Q: This site sets a mixed chemical problem. Arginines and lysines crowd around a small hydrophobic patch with a tryptophan in it, and exposed strand edges offer backbone groups that need hydrogen-bonding partners. What must an antibody present to all of that at once? The target is the head-tail adaptor protein, and the binder is an antibody Fv with a heavy and a light chain.
Target sequence: MIISRLNNRITFFSLAPSVNDDGVPIENVRTDEYSCWAEIAKSTNKEFKEVTKETTDFYIRYRQNKLVDQIWKIDFDGRIYEIVQVEEDFLNHDLTKIKGVLVK
Starting heavy and light chains: VH: EVQLVESGGGVVQPGRSLRLSCAASGFTFSDYFMHWVRQAPGKGPEWVAVIASDGKNSHSADSVKGRFTISRDNSFNTLYLQMNSLGPEDTAVYYCAREDYSETLYDSGIPLGFWGQGTLVTVSS VL: QSVLTQPPSVSGAPGQRVTISCTGSSSVNLEDNYVHWYQQLPGRAPKLLIFDDNKRPSGVPDRFSGSKSGTSASLAITGLQTEDEAYYYCQSVDDNDDVAVFGGGTKVTVL

Modelled complex:
Amino acid sequence: MIISRLNNRITFFSLAPSVNDDGVPIENVRTDEYSCWAEIAKSTNKEFKEVTKETTDFYIRYRQNKLVDQIWKIDFDGRIYEIVQVEEDFLNHDLTKIKGVLVK
Amino acid sequence: EVQLVESGGGVVQPGRSLRLSCAASGFTFSDYFMHWVRQAPGKGPEWVAVIASDGKNSHSADSVKGRFTISRDNSFNTLYLQMNSLGPEDTAVYYCAREDYSETLYDSGIPLGFWGQGTLVTVSS
Amino acid sequence: QSVLTQPPSVSGAPGQRVTISCTGSSSVNLEDNYVHWYQQLPGRAPKLLIFDDNKRPSGVPDRFSGSKSGTSASLAITGLQTEDEAYYYCQSVDDNDDVAVFGGGTKVTVL
Repeated sequence: MIISRLNNRITFFSLAPSVNDDGVPIENVRTDEYSCWAEIAKSTNKEFKEVTKETTDFYIRYRQNKLVDQIWKIDFDGRIYEIVQVEEDFLNHDLTKIKGVLVK
Repeated sequence: EVQLVESGGGVVQPGRSLRLSCAASGFTFSDYFMHWVRQAPGKGPEWVAVIASDGKNSHSADSVKGRFTISRDNSFNTLYLQMNSLGPEDTAVYYCAREDYSETLYDSGIPLGFWGQGTLVTVSS
Repeated sequence: QSVLTQPPSVSGAPGQRVTISCTGSSSVNLEDNYVHWYQQLPGRAPKLLIFDDNKRPSGVPDRFSGSKSGTSASLAITGLQTEDEAYYYCQSVDDNDDVAVFGGGTKVTVL
């Protein structure tokens, strides 16, 4: 039962530059874009040659109207990941695979 | 035969707490996402919360976030809803429901295939 | 106010066809999300009647059917019978939070 394995809650978000009421730059503003259930697995991404960083695979439901933007970040329980790859299943409409790198 | 039986409803004063239970039988409870859905008198159903099959992660409606906590005990086939800081707006029949799986992952709509008969919660002074 | 809009009531004579509409909103786009339908008899819990837009669970007669076009879904009841008098609710998913959202319901009256 593939949906029953999507046991984790994640949020995709974006960051945008912002200013205060006086026009002075402040920290980027976070906008939450989409929250869903995911299966999470660790992996080593060989596509990052010469780098031994752990990557994390996120599997979510494919939704043709909710395509994941690679410039988004993932918040999983307070852990922030940068998206390095998105694989949409346009043929079978099964799972979307997102590869992320933890940003401490 | 799938059965879901809610209990723990009653009349309480505003600001008090209640804990609802839902006893499940007739299926492998730990394979399914479980939901609480409530229905105020004369109104349509309102989704309240969902908990993943292993019980480790949950999500709640904004209207109850921070006040209600869904949980489950897979060894006793029981779903729970802890309701704190109850107000009159929480008066409703509370149902537990089992999320049935779509035949495809494409465009899932969270089909709730089995419901209990509900337990009434009334919040009044 | 419900995020999914249904007419408050529809009626028909025995043997007739009735339809119940369900219209999405900016936060619930029915074109891209499955729609489910529930029947609620007086004093009873809702019961899943149609799932994944147009599929029937075991035990649901084929005179109940669902369809979807654009941002609108429809439940049709043909050969209307007196036991079909009930409330009917559509349900789908919020586009941004992947959670269940219900319509306000439609009472079907059999004349």

A: Residues are numbered sequentially along each chain. At the start, heavy F33 packs on the target's S4 and W37, heavy S53 and N57 hydrogen-bond around its N7, and light D97 forms a salt bridge with its R9. Every structure and every verdict here is a computed estimate of interface quality, with no experiment behind it. A candidate replaces the best design so far only if it is predicted to bind better.

Q: Take heavy D54E/Y101F, in CDR-H2 and CDR-H3. How does this candidate compare with the starting design in affinity?

A: It is predicted to match it closely. D54 packs on the target's N7, while E54 only grazes it. Y101 packs on M1, I3 and S4; F101 trades M1 for I2. Keeping the aromatic ring probably preserves most of that hydrophobic contact. The start remains the best design so far.

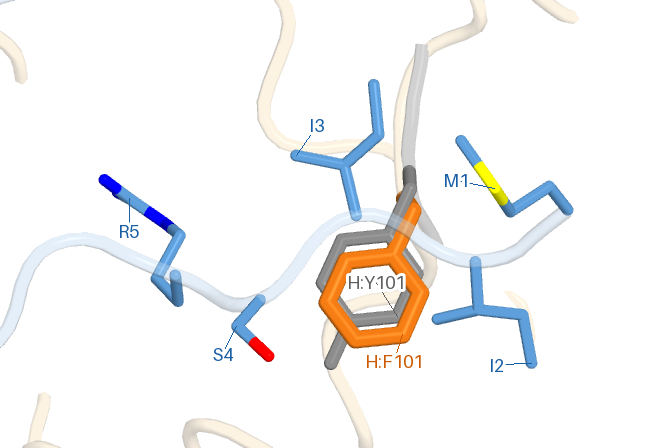
Heavy Y101F, with the old side chain in gray, the new one in orange and target residues M1, I2, I3, S4 and R5 in blue. These views use one predicted model apiece and draw its polar contacts as dashes; the discussion ignores those that don't recur across predictions.

Q: If heavy F33M in CDR-H1 and light V99I in CDR-L3 were adopted, would they be worth keeping?

A: Yes, predicted binding improves with them, and both are carried forward. F33 packs on the target's S4 and W37; M33 keeps W37 and swaps S4 for L6. I99 makes no steady contact, but nearby light D98 gains a salt bridge with R9 and a backbone pairing with S35. Methionine's nonpolar side chain plausibly suits L6 and W37, though the two mutations are not separated.

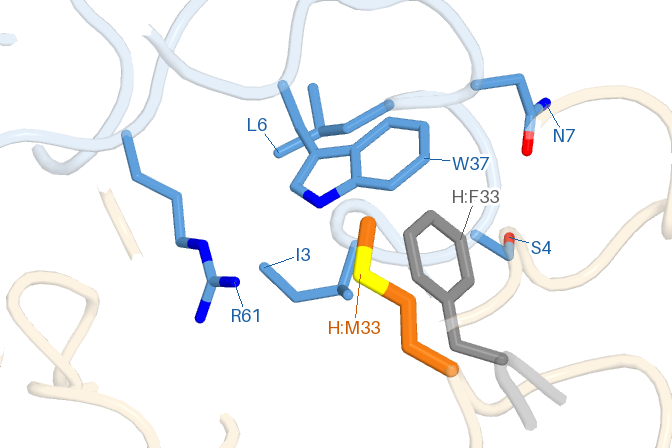
Heavy F33M beside target residues I3, S4, L6, N7, W37 and R61.

Q: Categorise heavy M33W with light D98Y: affinity-enhancing, affinity-reducing or affinity-neutral?

A: Affinity-reducing, by prediction. W33 still packs on the target's L6 and W37 and adds N7, but heavy S53 loses its hydrogen bonds to N7 and the S4 backbone. Light Y98 packs on R61 and R63, giving up the salt bridge with R9 and the pairing with S35. Losing a negative charge opposite R9 is a likely cost; the tryptophan's share is unclear.

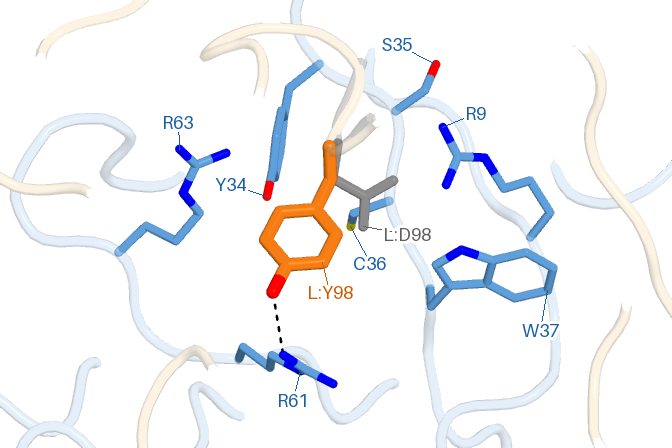
Light D98Y beside target residues R9, Y34, S35, C36, W37, R61 and R63.

Q: How do heavy D31N and S108N, in CDR-H1 and CDR-H3, change binding?

A: They are predicted to leave it as is. Residue 31 only brushes the target's M1 and S4, as aspartate or as asparagine. S108 has a marginal contact with R61, which N108 turns into a hydrogen bond. One added polar contact, probably at little cost or benefit, does not shift the prediction.

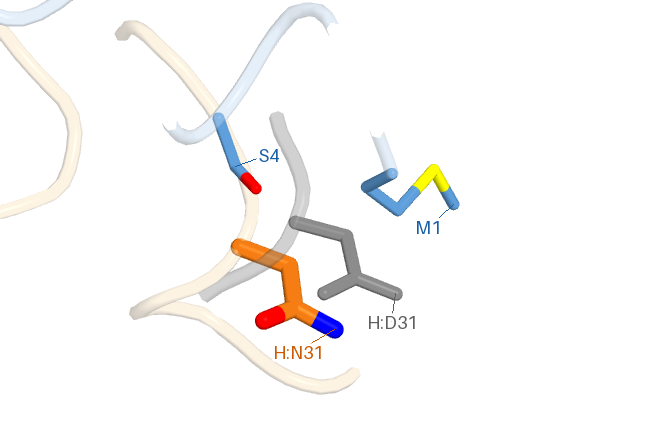
Heavy D31N beside target residues M1 and S4.

Q: Would the candidate with heavy A52D in CDR-H2 and light D95N in CDR-L3 lose grip on the target?

A: Yes, its grip is expected to loosen by a large margin. A52 packs on the target's N7 and W37, and the backbone of light D95 hydrogen-bonds to K66. Neither replacement can be placed reliably in the model, so its new contacts can't be read. A charged aspartate against W37 is a plausible problem, but the pair leaves the blame undivided.

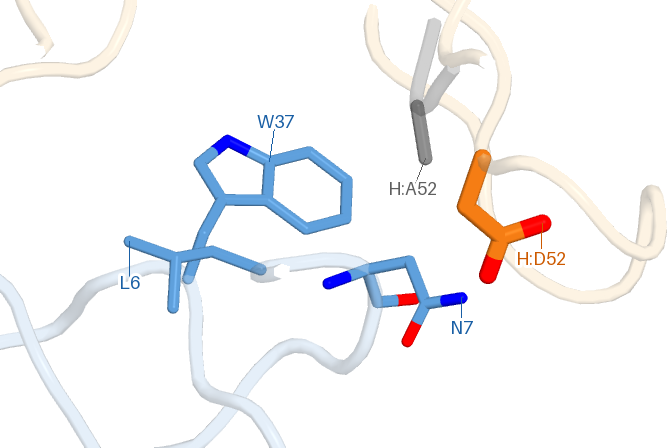
Heavy A52D beside target residues L6, N7 and W37.

Q: Would light Y34L/D95R, in CDR-L1 and CDR-L3, tighten or loosen the grip?

A: Loosen it, the model predicts. Y34 has only a faint contact with the target's Q64, and L34 has no steady one. D95 gives up its backbone hydrogen bond to K66, and R95 sits near that lysine instead. Two positive charges close together probably repel.

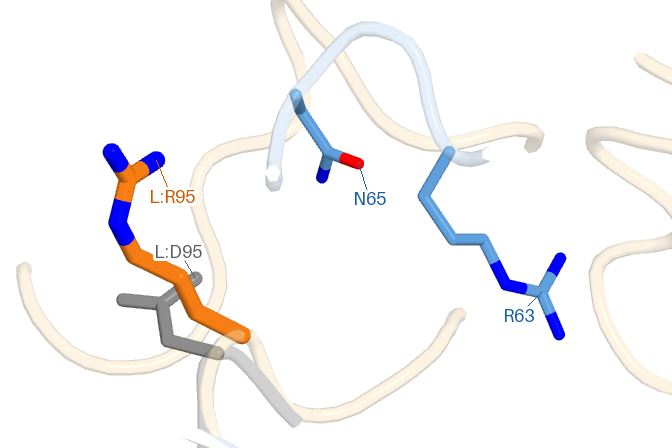
Light D95R beside target residues R63 and N65.

Q: How does the candidate with heavy S53R in CDR-H2 and light N33I in CDR-L1 compare with the best design so far?

A: It is predicted to fall short. S53 hydrogen-bonds to the target's N7 and to the backbone of S4; R53 packs on I3 and S4 without either bond. Light N33 hydrogen-bonds to R63, which I33 merely grazes. The lost polar contacts probably matter, although the two sites can't be ranked.

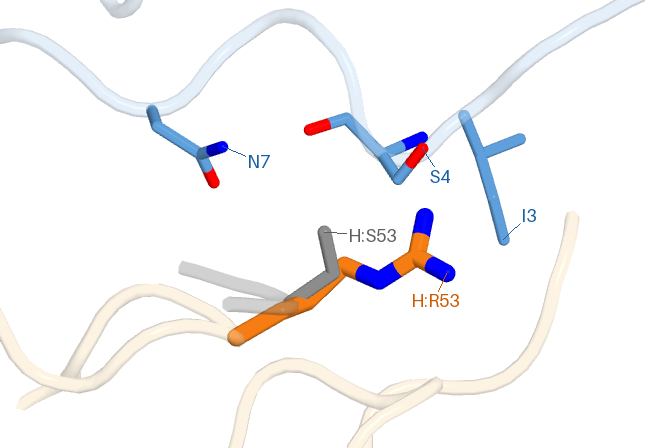
Heavy S53R beside target residues I3, S4 and N7.

Q: Would heavy Y106S in CDR-H3 and light D95Y in CDR-L3 be worth keeping?

A: No, predicted binding declines with them, even though both new residues make good local contacts. S106 packs on the target's H93 and D94 and hydrogen-bonds to the H93 backbone. Y95 packs on R63, N65 and K66. Elsewhere, light D98 loses its salt bridge with R9 and its pairing with S35, which may outweigh those gains.

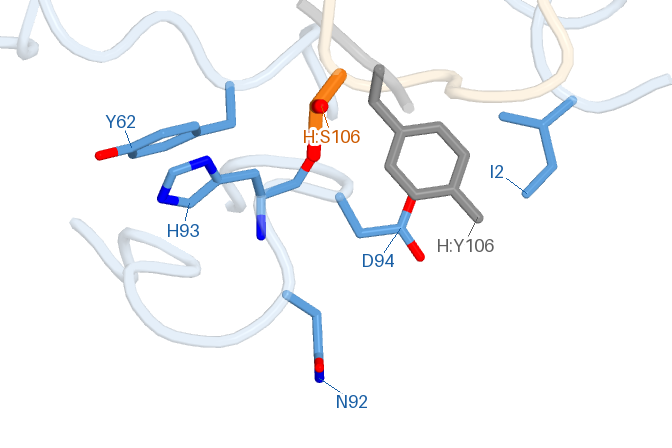
Heavy Y106S beside target residues I2, Y62, N92, H93 and D94.

Q: Categorise heavy D54T, in CDR-H2, with light N96I, in CDR-L3.

A: Affinity-reducing, again as a prediction. T54 still packs on the target's N7, as D54 does. I96 keeps the backbone pairing with S35 but loses N96's hydrogen bond to K66, since its side chain is nonpolar. Light D98 also lets go of R9 and S35 here, so the cause may lie partly beyond the mutated residues.

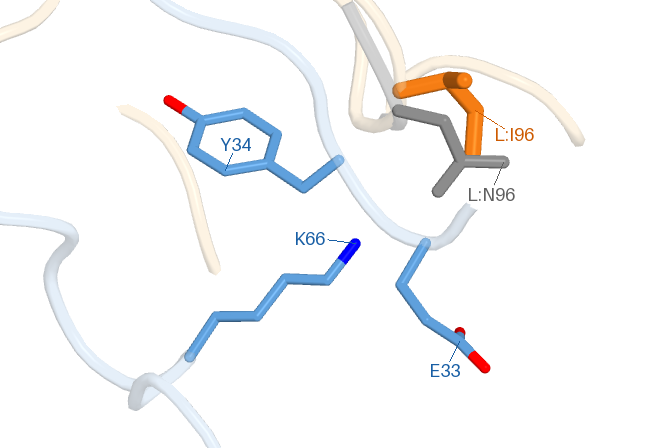
Light N96I beside target residues E33, Y34 and K66.

Q: What do heavy D54E/Y106T, in CDR-H2 and CDR-H3, do to binding?

A: By prediction, they leave it about the same. E54 packs on the target's N7 and adds a backbone hydrogen bond to it. T106 gives up Y106's packing on H93 for a slight touch on Y62 and H93. Heavy D107 gains a salt bridge with R63, which may offset the smaller side chain.

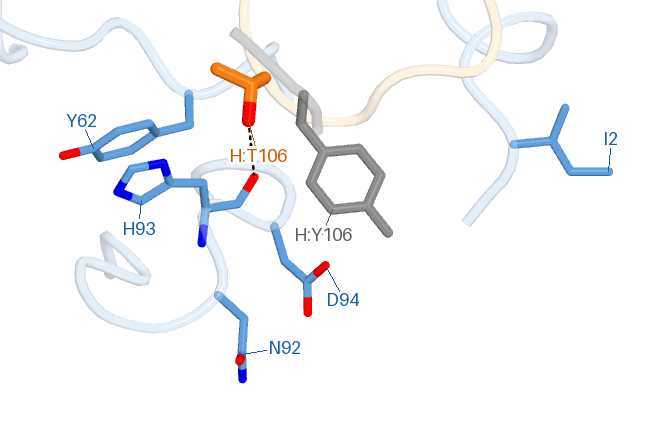
Heavy Y106T beside target residues I2, Y62, N92, H93 and D94.

Q: Would heavy E99S/Y106P, both in CDR-H3, lose grip on the target?

A: Yes, its grip is predicted to loosen severely. E99 forms a salt bridge with the target's R61, while S99 touches nothing steadily. P106 packs on L6 and L95 instead of H93, and the whole binder settles differently, costing heavy A52 its packing on W37. Losing the negative charge opposite R61 probably hurts, but the shift blurs the cause.

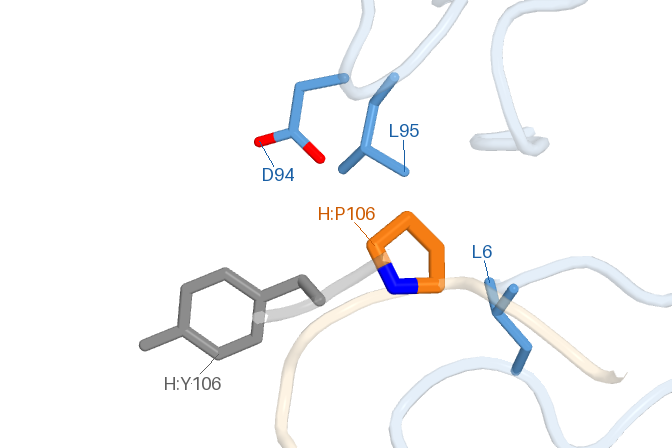
Heavy Y106P beside target residues L6, D94 and L95, with the old binder laid onto the new pose.

Q: Would heavy G109Y in CDR-H3 and light D32N in CDR-L1 tighten or loosen the grip?

A: Tighten it, according to the prediction, so both are carried forward. G109 has no steady contact. Y109 packs on the target's R61 and hydrogen-bonds to Y34 and to the backbones of R61 and Y62. Light N32 packs on K66 rather than N65, while light N33 loses its bond to R63. Tyrosine's ring and hydroxyl plausibly explain much of the gain, though the mutations came together.

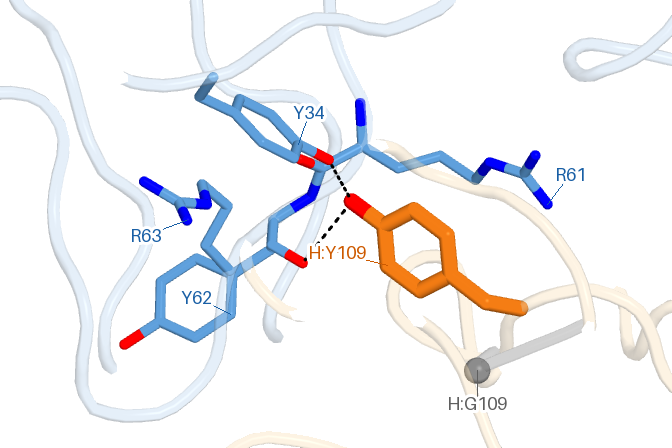
Heavy G109Y beside target residues Y34, R61, Y62 and R63.

Q: How does light D94E/N96K, in CDR-L3, compare with the best design so far?

A: It is predicted to outperform it, and both mutations are carried forward. Residue 94 makes no steady contact before or after. N96 hydrogen-bonds to the target's K66; K96 leaves that lysine and packs on E33, keeping the backbone pairing with S35. Opposite charges probably favor the new position.

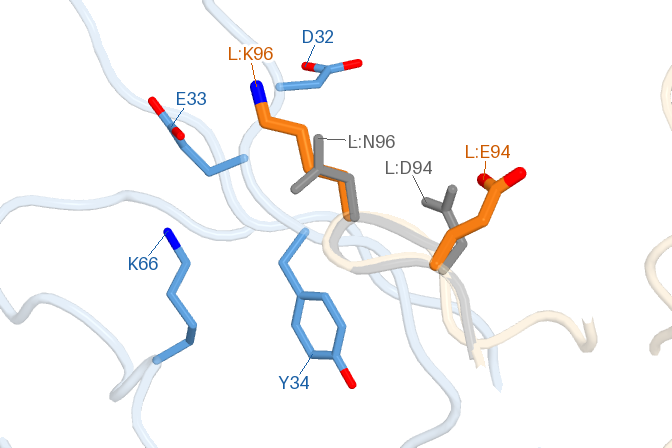
Light N96K and D94E beside target residues D32, E33, Y34 and K66.

Q: If light Y34Q/D98N, in CDR-L1 and CDR-L3, were adopted, would it be worth keeping?

A: No, binding is predicted to decline. Light Y34 packs on and hydrogen-bonds to the target's Q64; light Q34 has no steady contact. D98 holds R9 by a salt bridge and also bonds to S35 and W37, whereas N98 only packs on the target's own Y34. Asparagine has no charge to offer R9, a likely part of the loss.

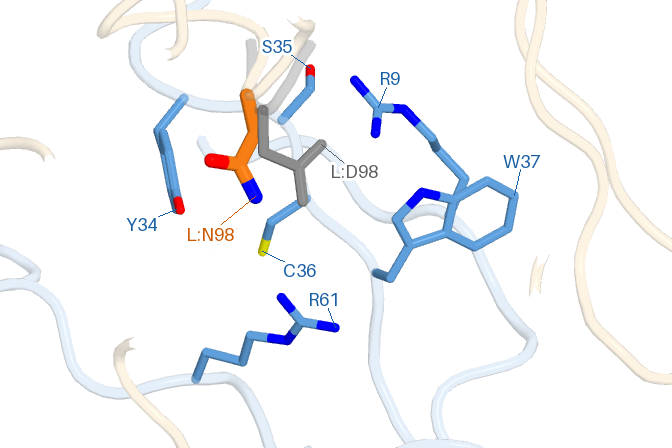
Light D98N beside target residues R9, Y34, S35, C36, W37 and R61.

Q: Categorise light D97G/D98R, both in CDR-L3.

A: Strongly affinity-reducing, in the model's estimate. Both aspartates form salt bridges with the target's R9. G97 keeps only a backbone hydrogen bond to it, and R98 packs on Y34, losing the links to S35 and W37. Removing two negative charges and adding a positive one near an arginine is probably unfavorable.

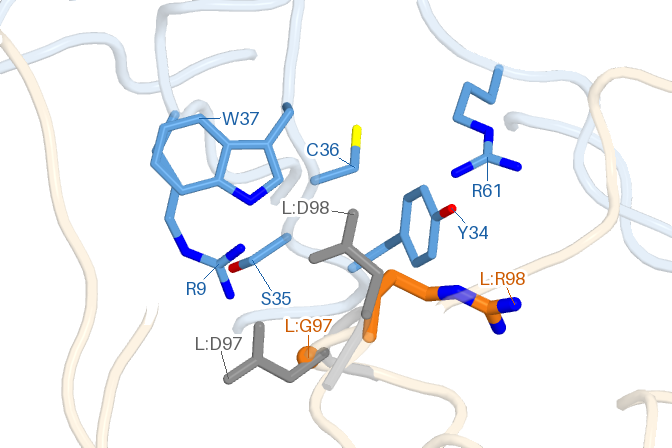
Light D98R and D97G beside target residues R9, Y34, S35, C36, W37 and R61.

Q: How do light Y34P/K96I, in CDR-L1 and CDR-L3, change binding?

A: They are predicted to erode it. P34 loses light Y34's packing and hydrogen bond at the target's Q64. I96 keeps the backbone pairing with S35 but not K96's packing on E33, perhaps because it carries no charge. Heavy Y106 also loses its backbone pairings with Y62 and H93.

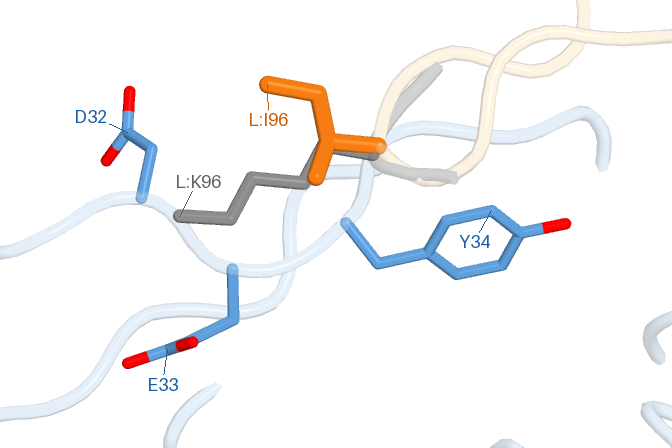
Light K96I beside target residues D32, E33 and Y34.

Q: Which design stands at the end?

A: The one carrying heavy F33M/G109Y and light D32N/D94E/N96K/V99I. It is predicted to bind far better than the start.
Final heavy and light chains: VH: EVQLVESGGGVVQPGRSLRLSCAASGFTFSDYMMHWVRQAPGKGPEWVAVIASDGKNSHSADSVKGRFTISRDNSFNTLYLQMNSLGPEDTAVYYCAREDYSETLYDSYIPLGFWGQGTLVTVSS VL: QSVLTQPPSVSGAPGQRVTISCTGSSSVNLENNYVHWYQQLPGRAPKLLIFDDNKRPSGVPDRFSGSKSGTSASLAITGLQTEDEAYYYCQSVEDKDDIAVFGGGTKVTVL

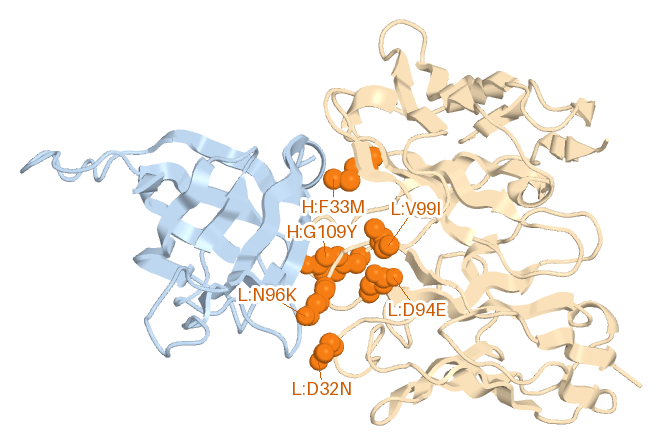
The whole final complex, with the target in pale blue, the binder in pale orange and the side chains that differ from the start as orange spheres.

Q: So what does this target want from a binder?

A: The predictions favor negative charge facing its arginines: light D97 and D98 at R9, and heavy E99 at R61. Every candidate that replaces one of these is predicted to be weaker, though always alongside another mutation. Near E33, light position 96 seems to suit lysine; isoleucine there appears twice, both times in weaker candidates.

The hydrophobic patch around L6 and W37 favors a nonpolar side chain at heavy 33, with methionine the best seen, and a small one at heavy 52, where a charge looks risky. Heavy S53 is best left small and polar to bond with S4 and N7. Heavy 109 favors tyrosine, which reaches R61, Y62 and Y34.

Other lessons are looser. Light Y34 and D95 look worth keeping, since every candidate that changes them is predicted to be weaker, but never through that change alone. Heavy 54 accepts glutamate, and heavy 106 tolerates threonine in one pairing, while serine and proline there appear only in weaker candidates. Above all, avoid placing positive charge beside R9 or K66, and avoid trading a well-placed hydrogen bond for mere bulk.